Client: The target is inositol monophosphatase from Sphingomonadaceae, possibly just one domain of it: MSKIHLVFGGRVKDPRGLDFEDLGQIDVVGFFADYKAAEKAWRGAAQRTVDDAEMKYVVVHLHKLLEPELG
The binder is a nanobody, and its starting sequence is: QVQLQESGGGLVQAGGSLRLTCALSERALYNYSLGWFRQPPGKEREFVASLYVKKGRTHYTDSVKGRFTISRDNAENTLYLQMNSLKTEDTAVYYCAALEITYRGGLTLTMYWGQGTQVTVSS

Predicted complex (target, then binder):
Amino acid sequence: MSKIHLVFGGRVKDPRGLDFEDLGQIDVVGFFADYKAAEKAWRGAAQRTVDDAEMKYVVVHLHKLLEPELG
Amino acid sequence: QVQLQESGGGLVQAGGSLRLTCALSERALYNYSLGWFRQPPGKEREFVASLYVKKGRTHYTDSVKGRFTISRDNAENTLYLQMNSLKTEDTAVYYCAALEITYRGGLTLTMYWGQGTQVTVSS
Repeated sequence: MSKIHLVFGGRVKDPRGLDFEDLGQIDVVGFFADYKAAEKAWRGAAQRTVDDAEMKYVVVHLHKLLEPELG
Repeated sequence: QVQLQESGGGLVQAGGSLRLTCALSERALYNYSLGWFRQPPGKEREFVASLYVKKGRTHYTDSVKGRFTISRDNAENTLYLQMNSLKTEDTAVYYCAALEITYRGGLTLTMYWGQGTQVTVSS
């Protein structure tokens, strides 16, 4: 699969983890073929929520998750 | 388990239009991100368009922006891709996809795929 990056975020129960408080509050920022575009989108989302320590955004290498496991 | 089935592919001349349809076996949950991918001849599968059901937010790859429109019909549990001003480089097998984001003691991402429908654009 060609490279595709997913940027999403939400409020986490513990700011050191990825235990999202409410799945209905997930914010899908977008899908990006270029990692630099994804990183820029991620930074923009993080900046908008910088004063809320429980809001966390991540970049996922979605193309890697969709590849077959080597077994 | 969500099942997806595409239809509406075919042969069309450059400059023409096609509308692809994706039937989902279950109502699309508001946490789903729905999308279209395509696989051109001899190339890897690539992203085309997405729709985040909860917020209605759409995203398009640059090469189709302004020509393709992703949409859905809540009542019919159906995803569409309207393809206008088709070019020969749009020739590909088109796949409908659904991405589910869930929590189960950690983050879980699950992708469901349709079987694909062939779109061929002739000059």
Which part of the target does it face?

Consultant: A largely greasy surface. It includes strand residues L6, F8, V28 to F31 and V60, loop residues M1 to I4 and L18 to I26, and helix residues L62 and L65. The starting binder's CDR1 places Y30 on the target's G24 and S33 on its F31. From CDR2, K55 and R57 form salt bridges with the target's D27. CDR3 brings L99, I101, L107 and L109 against the target's F31, F8, F20, V60 and L65, while framework residues such as F37 and R45 meet M1 and S2. Numbers run sequentially along each chain. Both the structures and the verdicts on binding are computed; no laboratory measurement stands behind them.

Client: Take the starting design as the template. What does S33->L / Y52->W do, with one replacement in CDR1 and one in CDR2?

Consultant: This candidate is predicted to leave binding about the same, so the template stays. S33 touches only the target's F31, while L33 also reaches V28 and G30. Y52 packs on the target's V28 and hydrogen-bonds the backbone of I26; W52 keeps the packing but loses that bond. The salt bridge from K55 to the target's D27 goes too. Perhaps the added greasy contact and the lost polar ones offset each other.

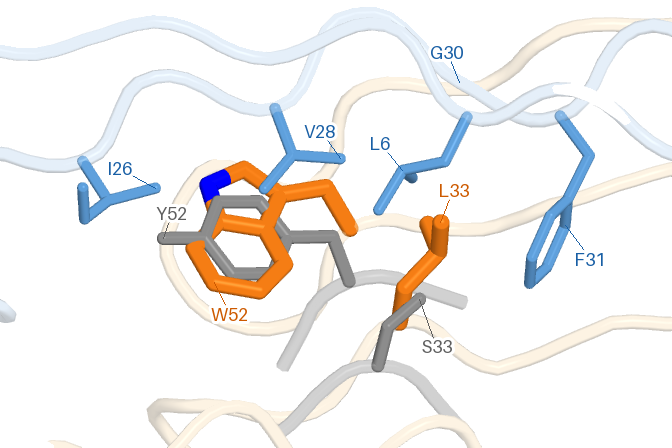
S33->L / Y52->W beside the target's L6, I26, V28, G30 and F31, with old side chains gray, new ones orange and target residues blue. These views use one predicted model apiece and draw its polar contacts as dashes; the text follows the consensus of the predictions, so the two can differ.

Client: Two CDR3 leucines next, in the same template: L99->E / L109->I?

Consultant: The pair is predicted to weaken binding, and the template is unchanged. L99 packs on the target's F31, and L109 on its V60 and L65. The model gives no trustworthy placement for the candidate, so the new contacts are unknown. A charged glutamate probably suits this greasy surroundings poorly, but the result cannot be divided between the two replacements.

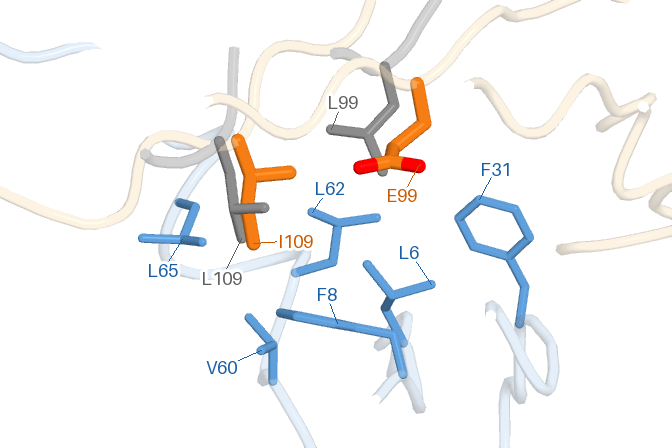
L99->E / L109->I near the target's L6, F8, F31, V60, L62 and L65.

Client: And Y30->D / S33->N, both in CDR1?

Consultant: Binding is predicted to stay level, and the template is kept. Y30 packs on the target's G24, whereas D30 holds no steady contact. N33 still packs on the target's F31 and adds V28, but K55 loses its salt bridge with the target's D27. These small gains and losses may roughly cancel.

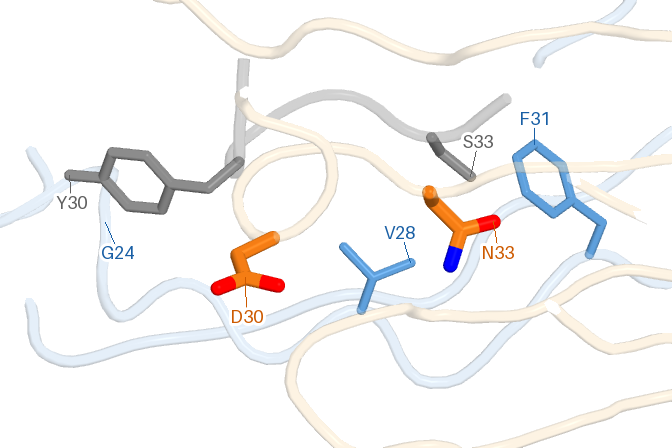
Y30->D / S33->N near the target's G24, V28 and F31.

Client: What about L99->Q / L107->Y, back in CDR3?

Consultant: That candidate is predicted to impair binding severely, so it is dropped. In the template, L99 sits on the target's F31 and L107 on its F8 and F20. No reliable pose emerges after the change. Polar glutamine is a likely poor match for a greasy contact, though the tyrosine may share the blame.

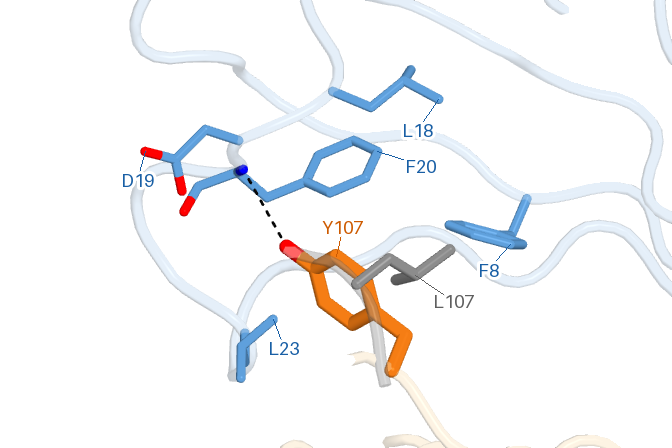
L107->Y, with the target's F8, L18, D19, F20 and L23.

Client: S33->L comes up again, now with a CDR3 partner: S33->L / T102->P?

Consultant: Together they are predicted to strengthen binding, and both enter the template. L33 packs on the target's L6, V28 and F31, where S33 had F31 alone. T102 has only a faint contact with the target's L23; P102 packs on F20. The whole pose shifts, with F37 gaining the target's I4 and L62 while E44 and R45 lose hydrogen bonds to S2. More greasy contact is a plausible reason, but the pair does not show which replacement matters more.

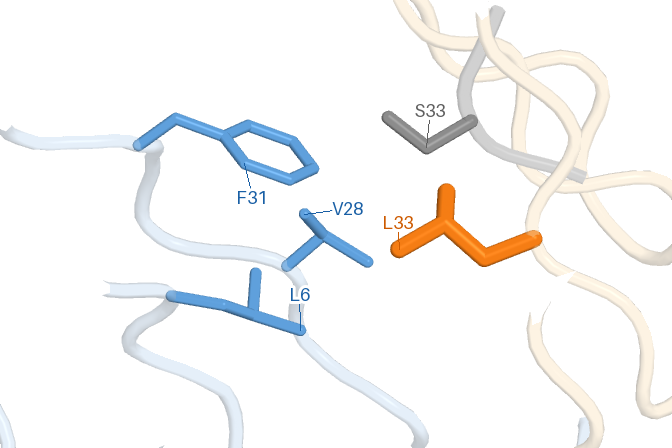
S33->L against the target's L6, V28 and F31.

Client: With L33 and P102 in the template, how does H59->L / R104->K fare, one in CDR2 and one in CDR3?

Consultant: It is predicted to weaken binding greatly, and the template stands. The H59 side chain hydrogen-bonds the backbones of the target's V28 and V29 and packs on V28. R104 works through its own backbone, bonding to the target's D19 and F20. The candidate has no dependable pose. Leucine cannot form side-chain hydrogen bonds, which may be part of the problem.

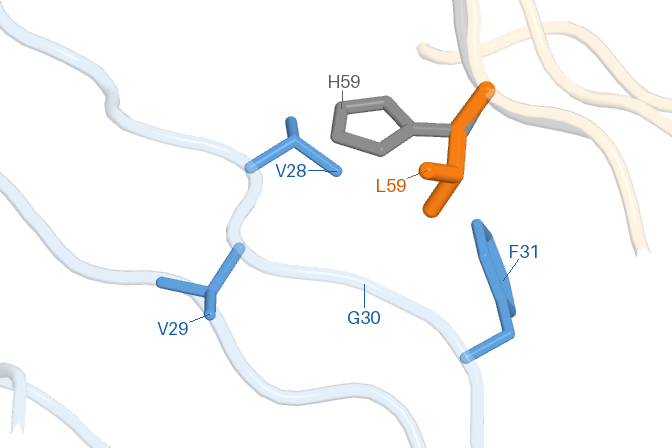
H59->L laid onto the earlier design's pose, with the target's V28, V29, G30 and F31.

Client: And H59->L alone?

Consultant: Alone, it is still predicted to impair binding badly, so H59 remains in the template. This isolates the replacement: it is enough to cause a large loss without any change at R104. Again the model settles on no credible placement. The likeliest reason is that leucine keeps the greasy character but gives up histidine's hydrogen bonds to the target's V28 and V29.

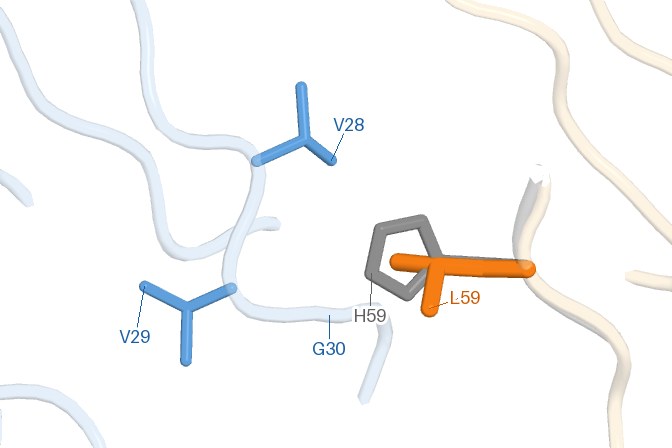
H59->L laid onto the earlier design's pose, with the target's V28, V29 and G30.

Client: Then R104->K / L109->V, both in CDR3?

Consultant: This one is predicted to weaken binding, and neither replacement is kept. K104 retains the backbone hydrogen bond to the target's D19 but loses the one with F20. V109 packs on the target's F8 and V60, just as L109 does, and F37 lets go of L62. Valine's smaller side chain may fill the space less well, but the candidate does not separate that from the change at 104.

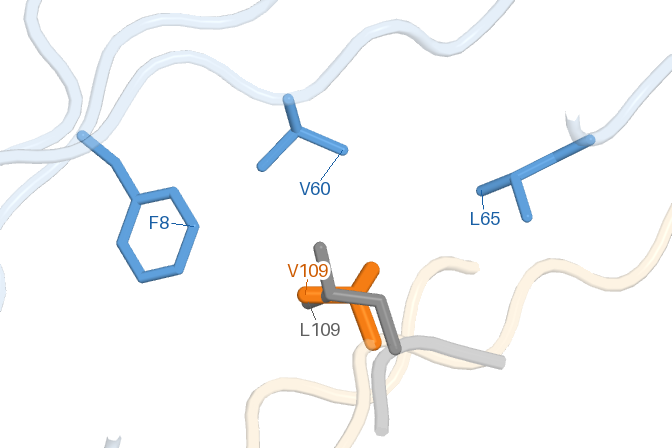
L109->V near the target's F8, V60 and L65.

Client: Y30->D on its own, in CDR1 of the current template?

Consultant: By itself, it is predicted to improve binding, and D30 joins the template. Y30 packs on the target's L23, while D30 scarcely reaches it. The listed contacts therefore do not explain the gain. The earlier pairing with S33->N, in the starting design, showed no such benefit, so the effect may depend on its surroundings.

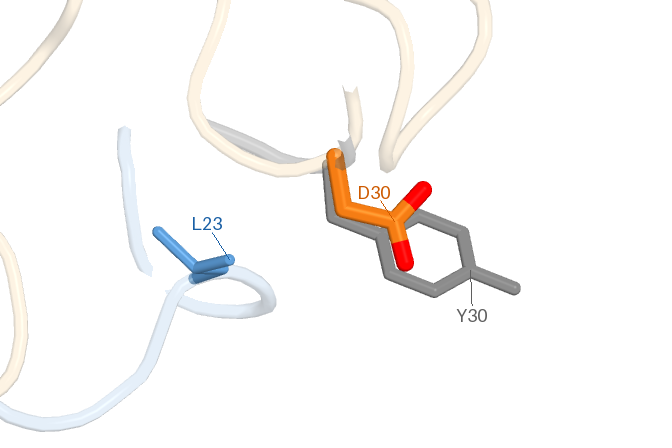
Y30->D beside the target's L23.

Client: The template now has D30, L33 and P102. What of Y52->W / E100->R, in CDR2 and CDR3?

Consultant: The pair is predicted to strengthen binding, and both are carried forward. Y52 packs on the target's I26 and V28 and hydrogen-bonds the backbone of L23. W52 gives up that bond but packs on all three residues. Position 100 has no steady target contact before or after. H59 loses its bond to V29, and I101 its packing on I26. Tryptophan's broad aromatic surface may suit this greasy patch, though R100 could contribute in a way the contacts don't show.

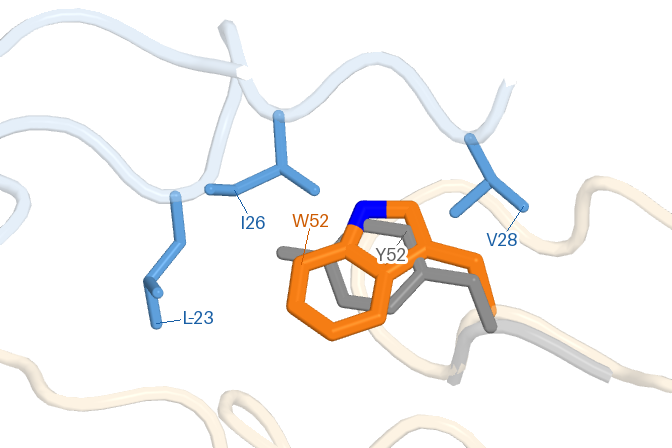
Y52->W with the target's L23, I26 and V28.

Client: So W52 and R100 are in as well. How about L99->G / P102->K in CDR3?

Consultant: Binding is predicted to fall steeply, leaving the template as it was. L99 now only grazes the target's L6, L62 and L65. P102 packs on the target's L18 and shares a backbone hydrogen bond with F20. The candidate loses any convincing pose. Glycine has no side chain to offer, and lysine puts a charge near L18; either could be at fault.

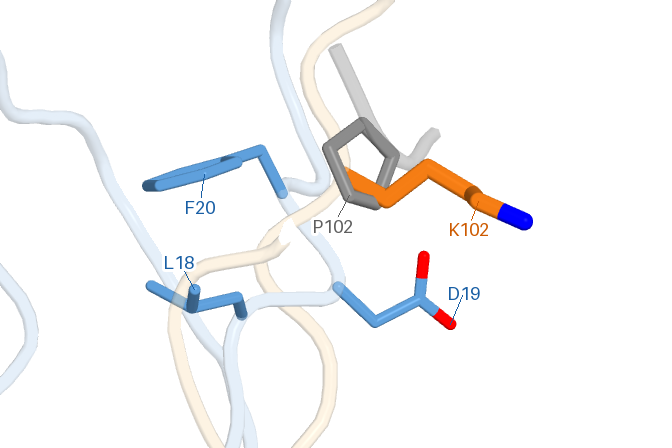
P102->K laid onto the earlier design's pose, with the target's L18, D19 and F20.

Client: L33->N / P102->T, across CDR1 and CDR3?

Consultant: They are predicted to impair binding strongly, so L33 and P102 stay. L33 packs on the target's L6, V28 and F31, and P102 on its L18. The model offers no firm placement for the candidate. Two greasy residues become polar ones, a likely mismatch, though their shares cannot be told apart.

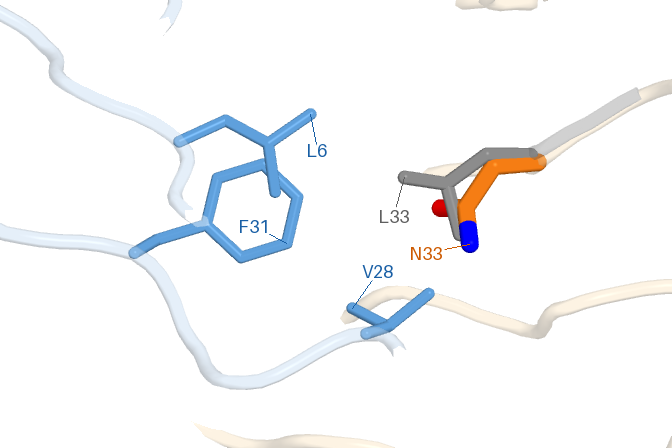
L33->N laid onto the earlier design's pose, with the target's L6, V28 and F31.

Client: Y103->K / G106->L, further along CDR3?

Consultant: The candidate is predicted to weaken binding by a wide margin, and the template holds. Y103 packs on the target's E21 and L23; K103 has a backbone hydrogen bond with F20 instead. L106 gains packing on the target's F8 and L18, where G106 has only slight contact with D19. Meanwhile W52 leaves L23, I101 leaves F20, and P102 loses its backbone bond with F20. The new contacts evidently do not compensate, perhaps because the aromatic side chain at 103 is missed.

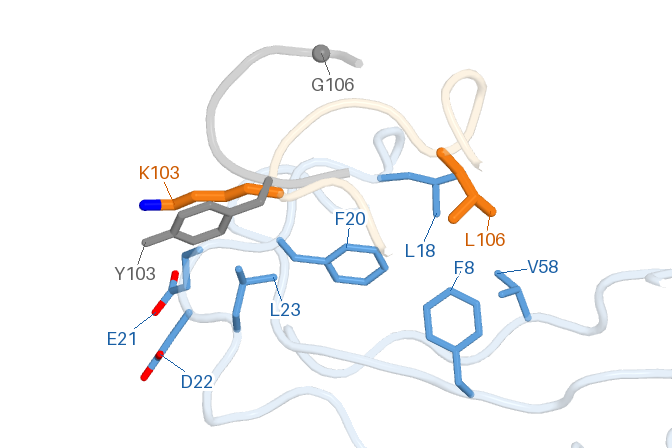
Y103->K / G106->L around the target's F8, L18, F20, E21, D22, L23 and V58.

Client: And L33->G / L109->F?

Consultant: A large loss of binding is predicted, and the template is retained. G33 has no steady contact, so the packing of L33 on the target's L6, V28 and F31 disappears. F109 keeps F8 and V60 and adds L65. H59 also loses its hydrogen bond to the backbone of V28. The missing side chain at 33 is a reasonable suspect, but F109 is not cleared.

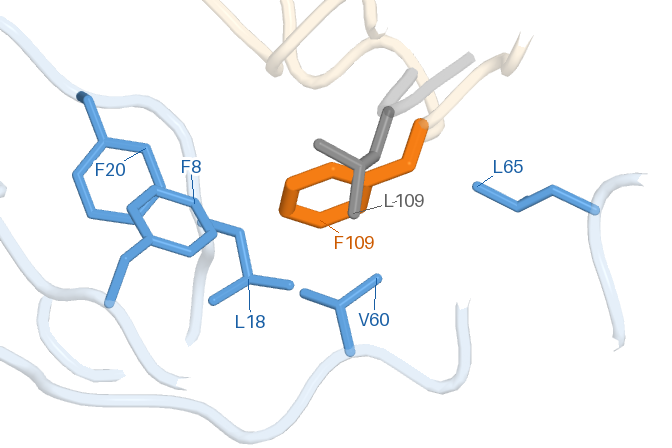
L109->F near the target's F8, L18, F20, V60 and L65.

Client: L33->R / P102->Q, then?

Consultant: It is predicted to impair binding heavily, and neither replacement is adopted. The template's L33 rests on the target's L6, V28 and F31, and P102 on its L18. With R33 and Q102 the pose is not reliable. A charged arginine among greasy neighbors is an unlikely fit, although Q102 changes at the same time.

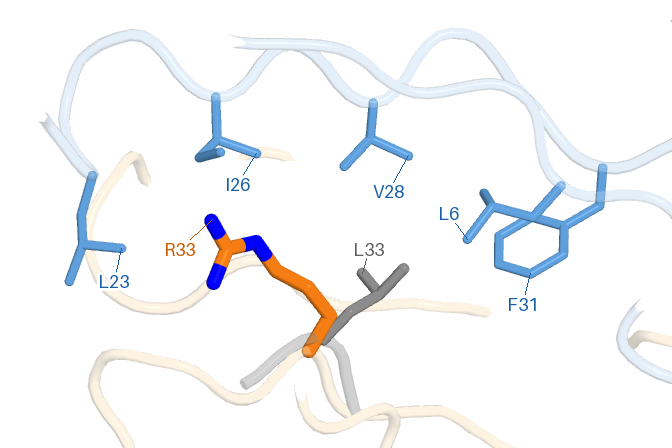
L33->R laid onto the earlier design's pose, with the target's L6, L23, I26, V28 and F31.

Client: What does P102->F / Y103->N do, at neighboring CDR3 positions?

Consultant: Binding is predicted to weaken drastically, so P102 and Y103 remain. F102 has just a marginal contact with the target's L23, in place of packing on L18 and the backbone bond with F20. N103 gains a side-chain hydrogen bond to the backbone of F20 but loses packing on E21 and L23. Greasiness alone seems not to be enough at 102; phenylalanine's bulk may be the difficulty.

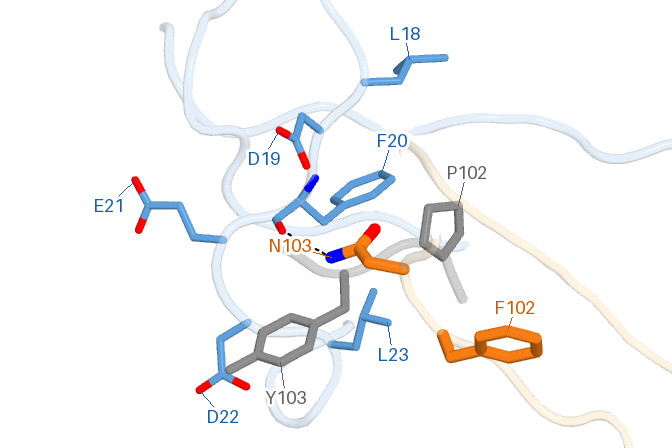
P102->F / Y103->N with the target's L18, D19, F20, E21, D22 and L23.

Client: And S50->V / P102->Y, in CDR2 and CDR3?

Consultant: That pair is predicted to impair binding severely, and the template is unchanged. V50 still packs on the target's F31, as S50 does. Y102 loses L18 and the backbone bond with F20, keeping little more than a brush with L23. The pose moves, and both W52 and K54 come away from L23. A bulky side chain at 102 may again be the trouble, but S50->V is not excluded.

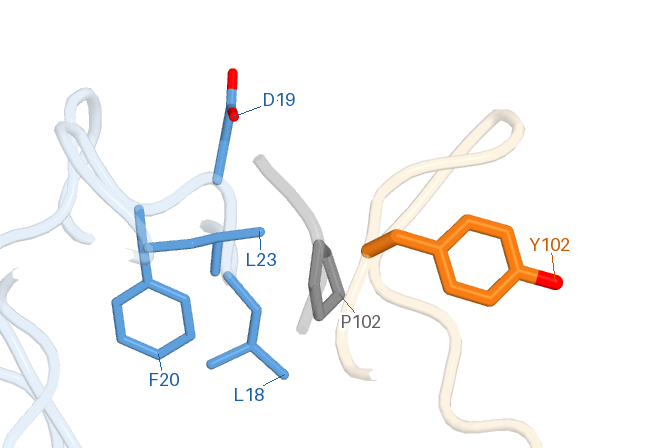
P102->Y near the target's L18, D19, F20 and L23.

Client: Which design stands as the overall best?

Consultant: The template carrying Y30->D / S33->L / Y52->W / E100->R / T102->P. It is predicted to bind far better than the starting design, with moderate confidence in its modelled interface: QVQLQESGGGLVQAGGSLRLTCALSERALDNYLLGWFRQPPGKEREFVASLWVKKGRTHYTDSVKGRFTISRDNAENTLYLQMNSLKTEDTAVYYCAALRIPYRGGLTLTMYWGQGTQVTVSS

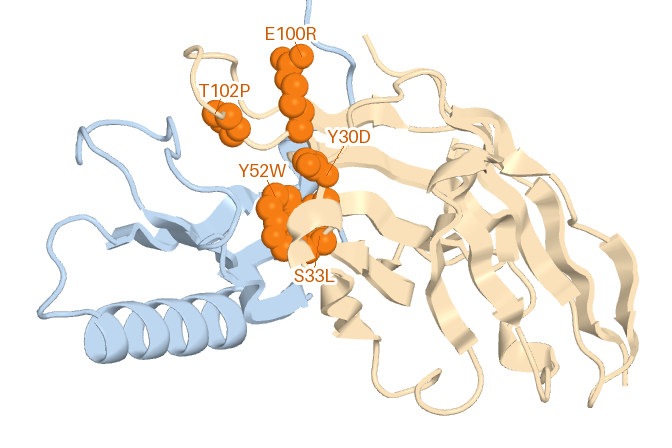
The whole final complex, with the target pale blue, the binder pale orange and the side chains that differ from the start shown as orange spheres.

Client: What does this target want from a binder?

Consultant: The predictions favor greasy side chains where the target is greasy, plus a few well-placed hydrogen bonds. At 33, leucine covers the target's L6, V28 and F31. Asparagine, glycine and arginine all accompany large losses there, though always with a partner, and asparagine is neutral in the starting design. At 52, tryptophan reaches L23, I26 and V28, but its gain comes only alongside R100.

The clearest single lesson is H59: keep the histidine, whose side chain hydrogen-bonds the backbone of V28. D30 is also favored on its own in the later template, for reasons the contacts leave open.

In CDR3, proline at 102 meets L18 and F20. Lysine, threonine, glutamine, phenylalanine and tyrosine all fare far worse there, each with a partner. Leucine is the safer choice at 99, 107 and 109, as is tyrosine at 103, though no replacement at these positions is tested alone. R104 contributes through its backbone, so its side chain's role is uncertain.

What to avoid, then, is polar or charged side chains against the greasy patch, bulk at 102, and any trade of H59's hydrogen bonds for plain greasiness. Extra contacts are no guarantee either: L106 and F109 both add packing in candidates predicted to bind far worse.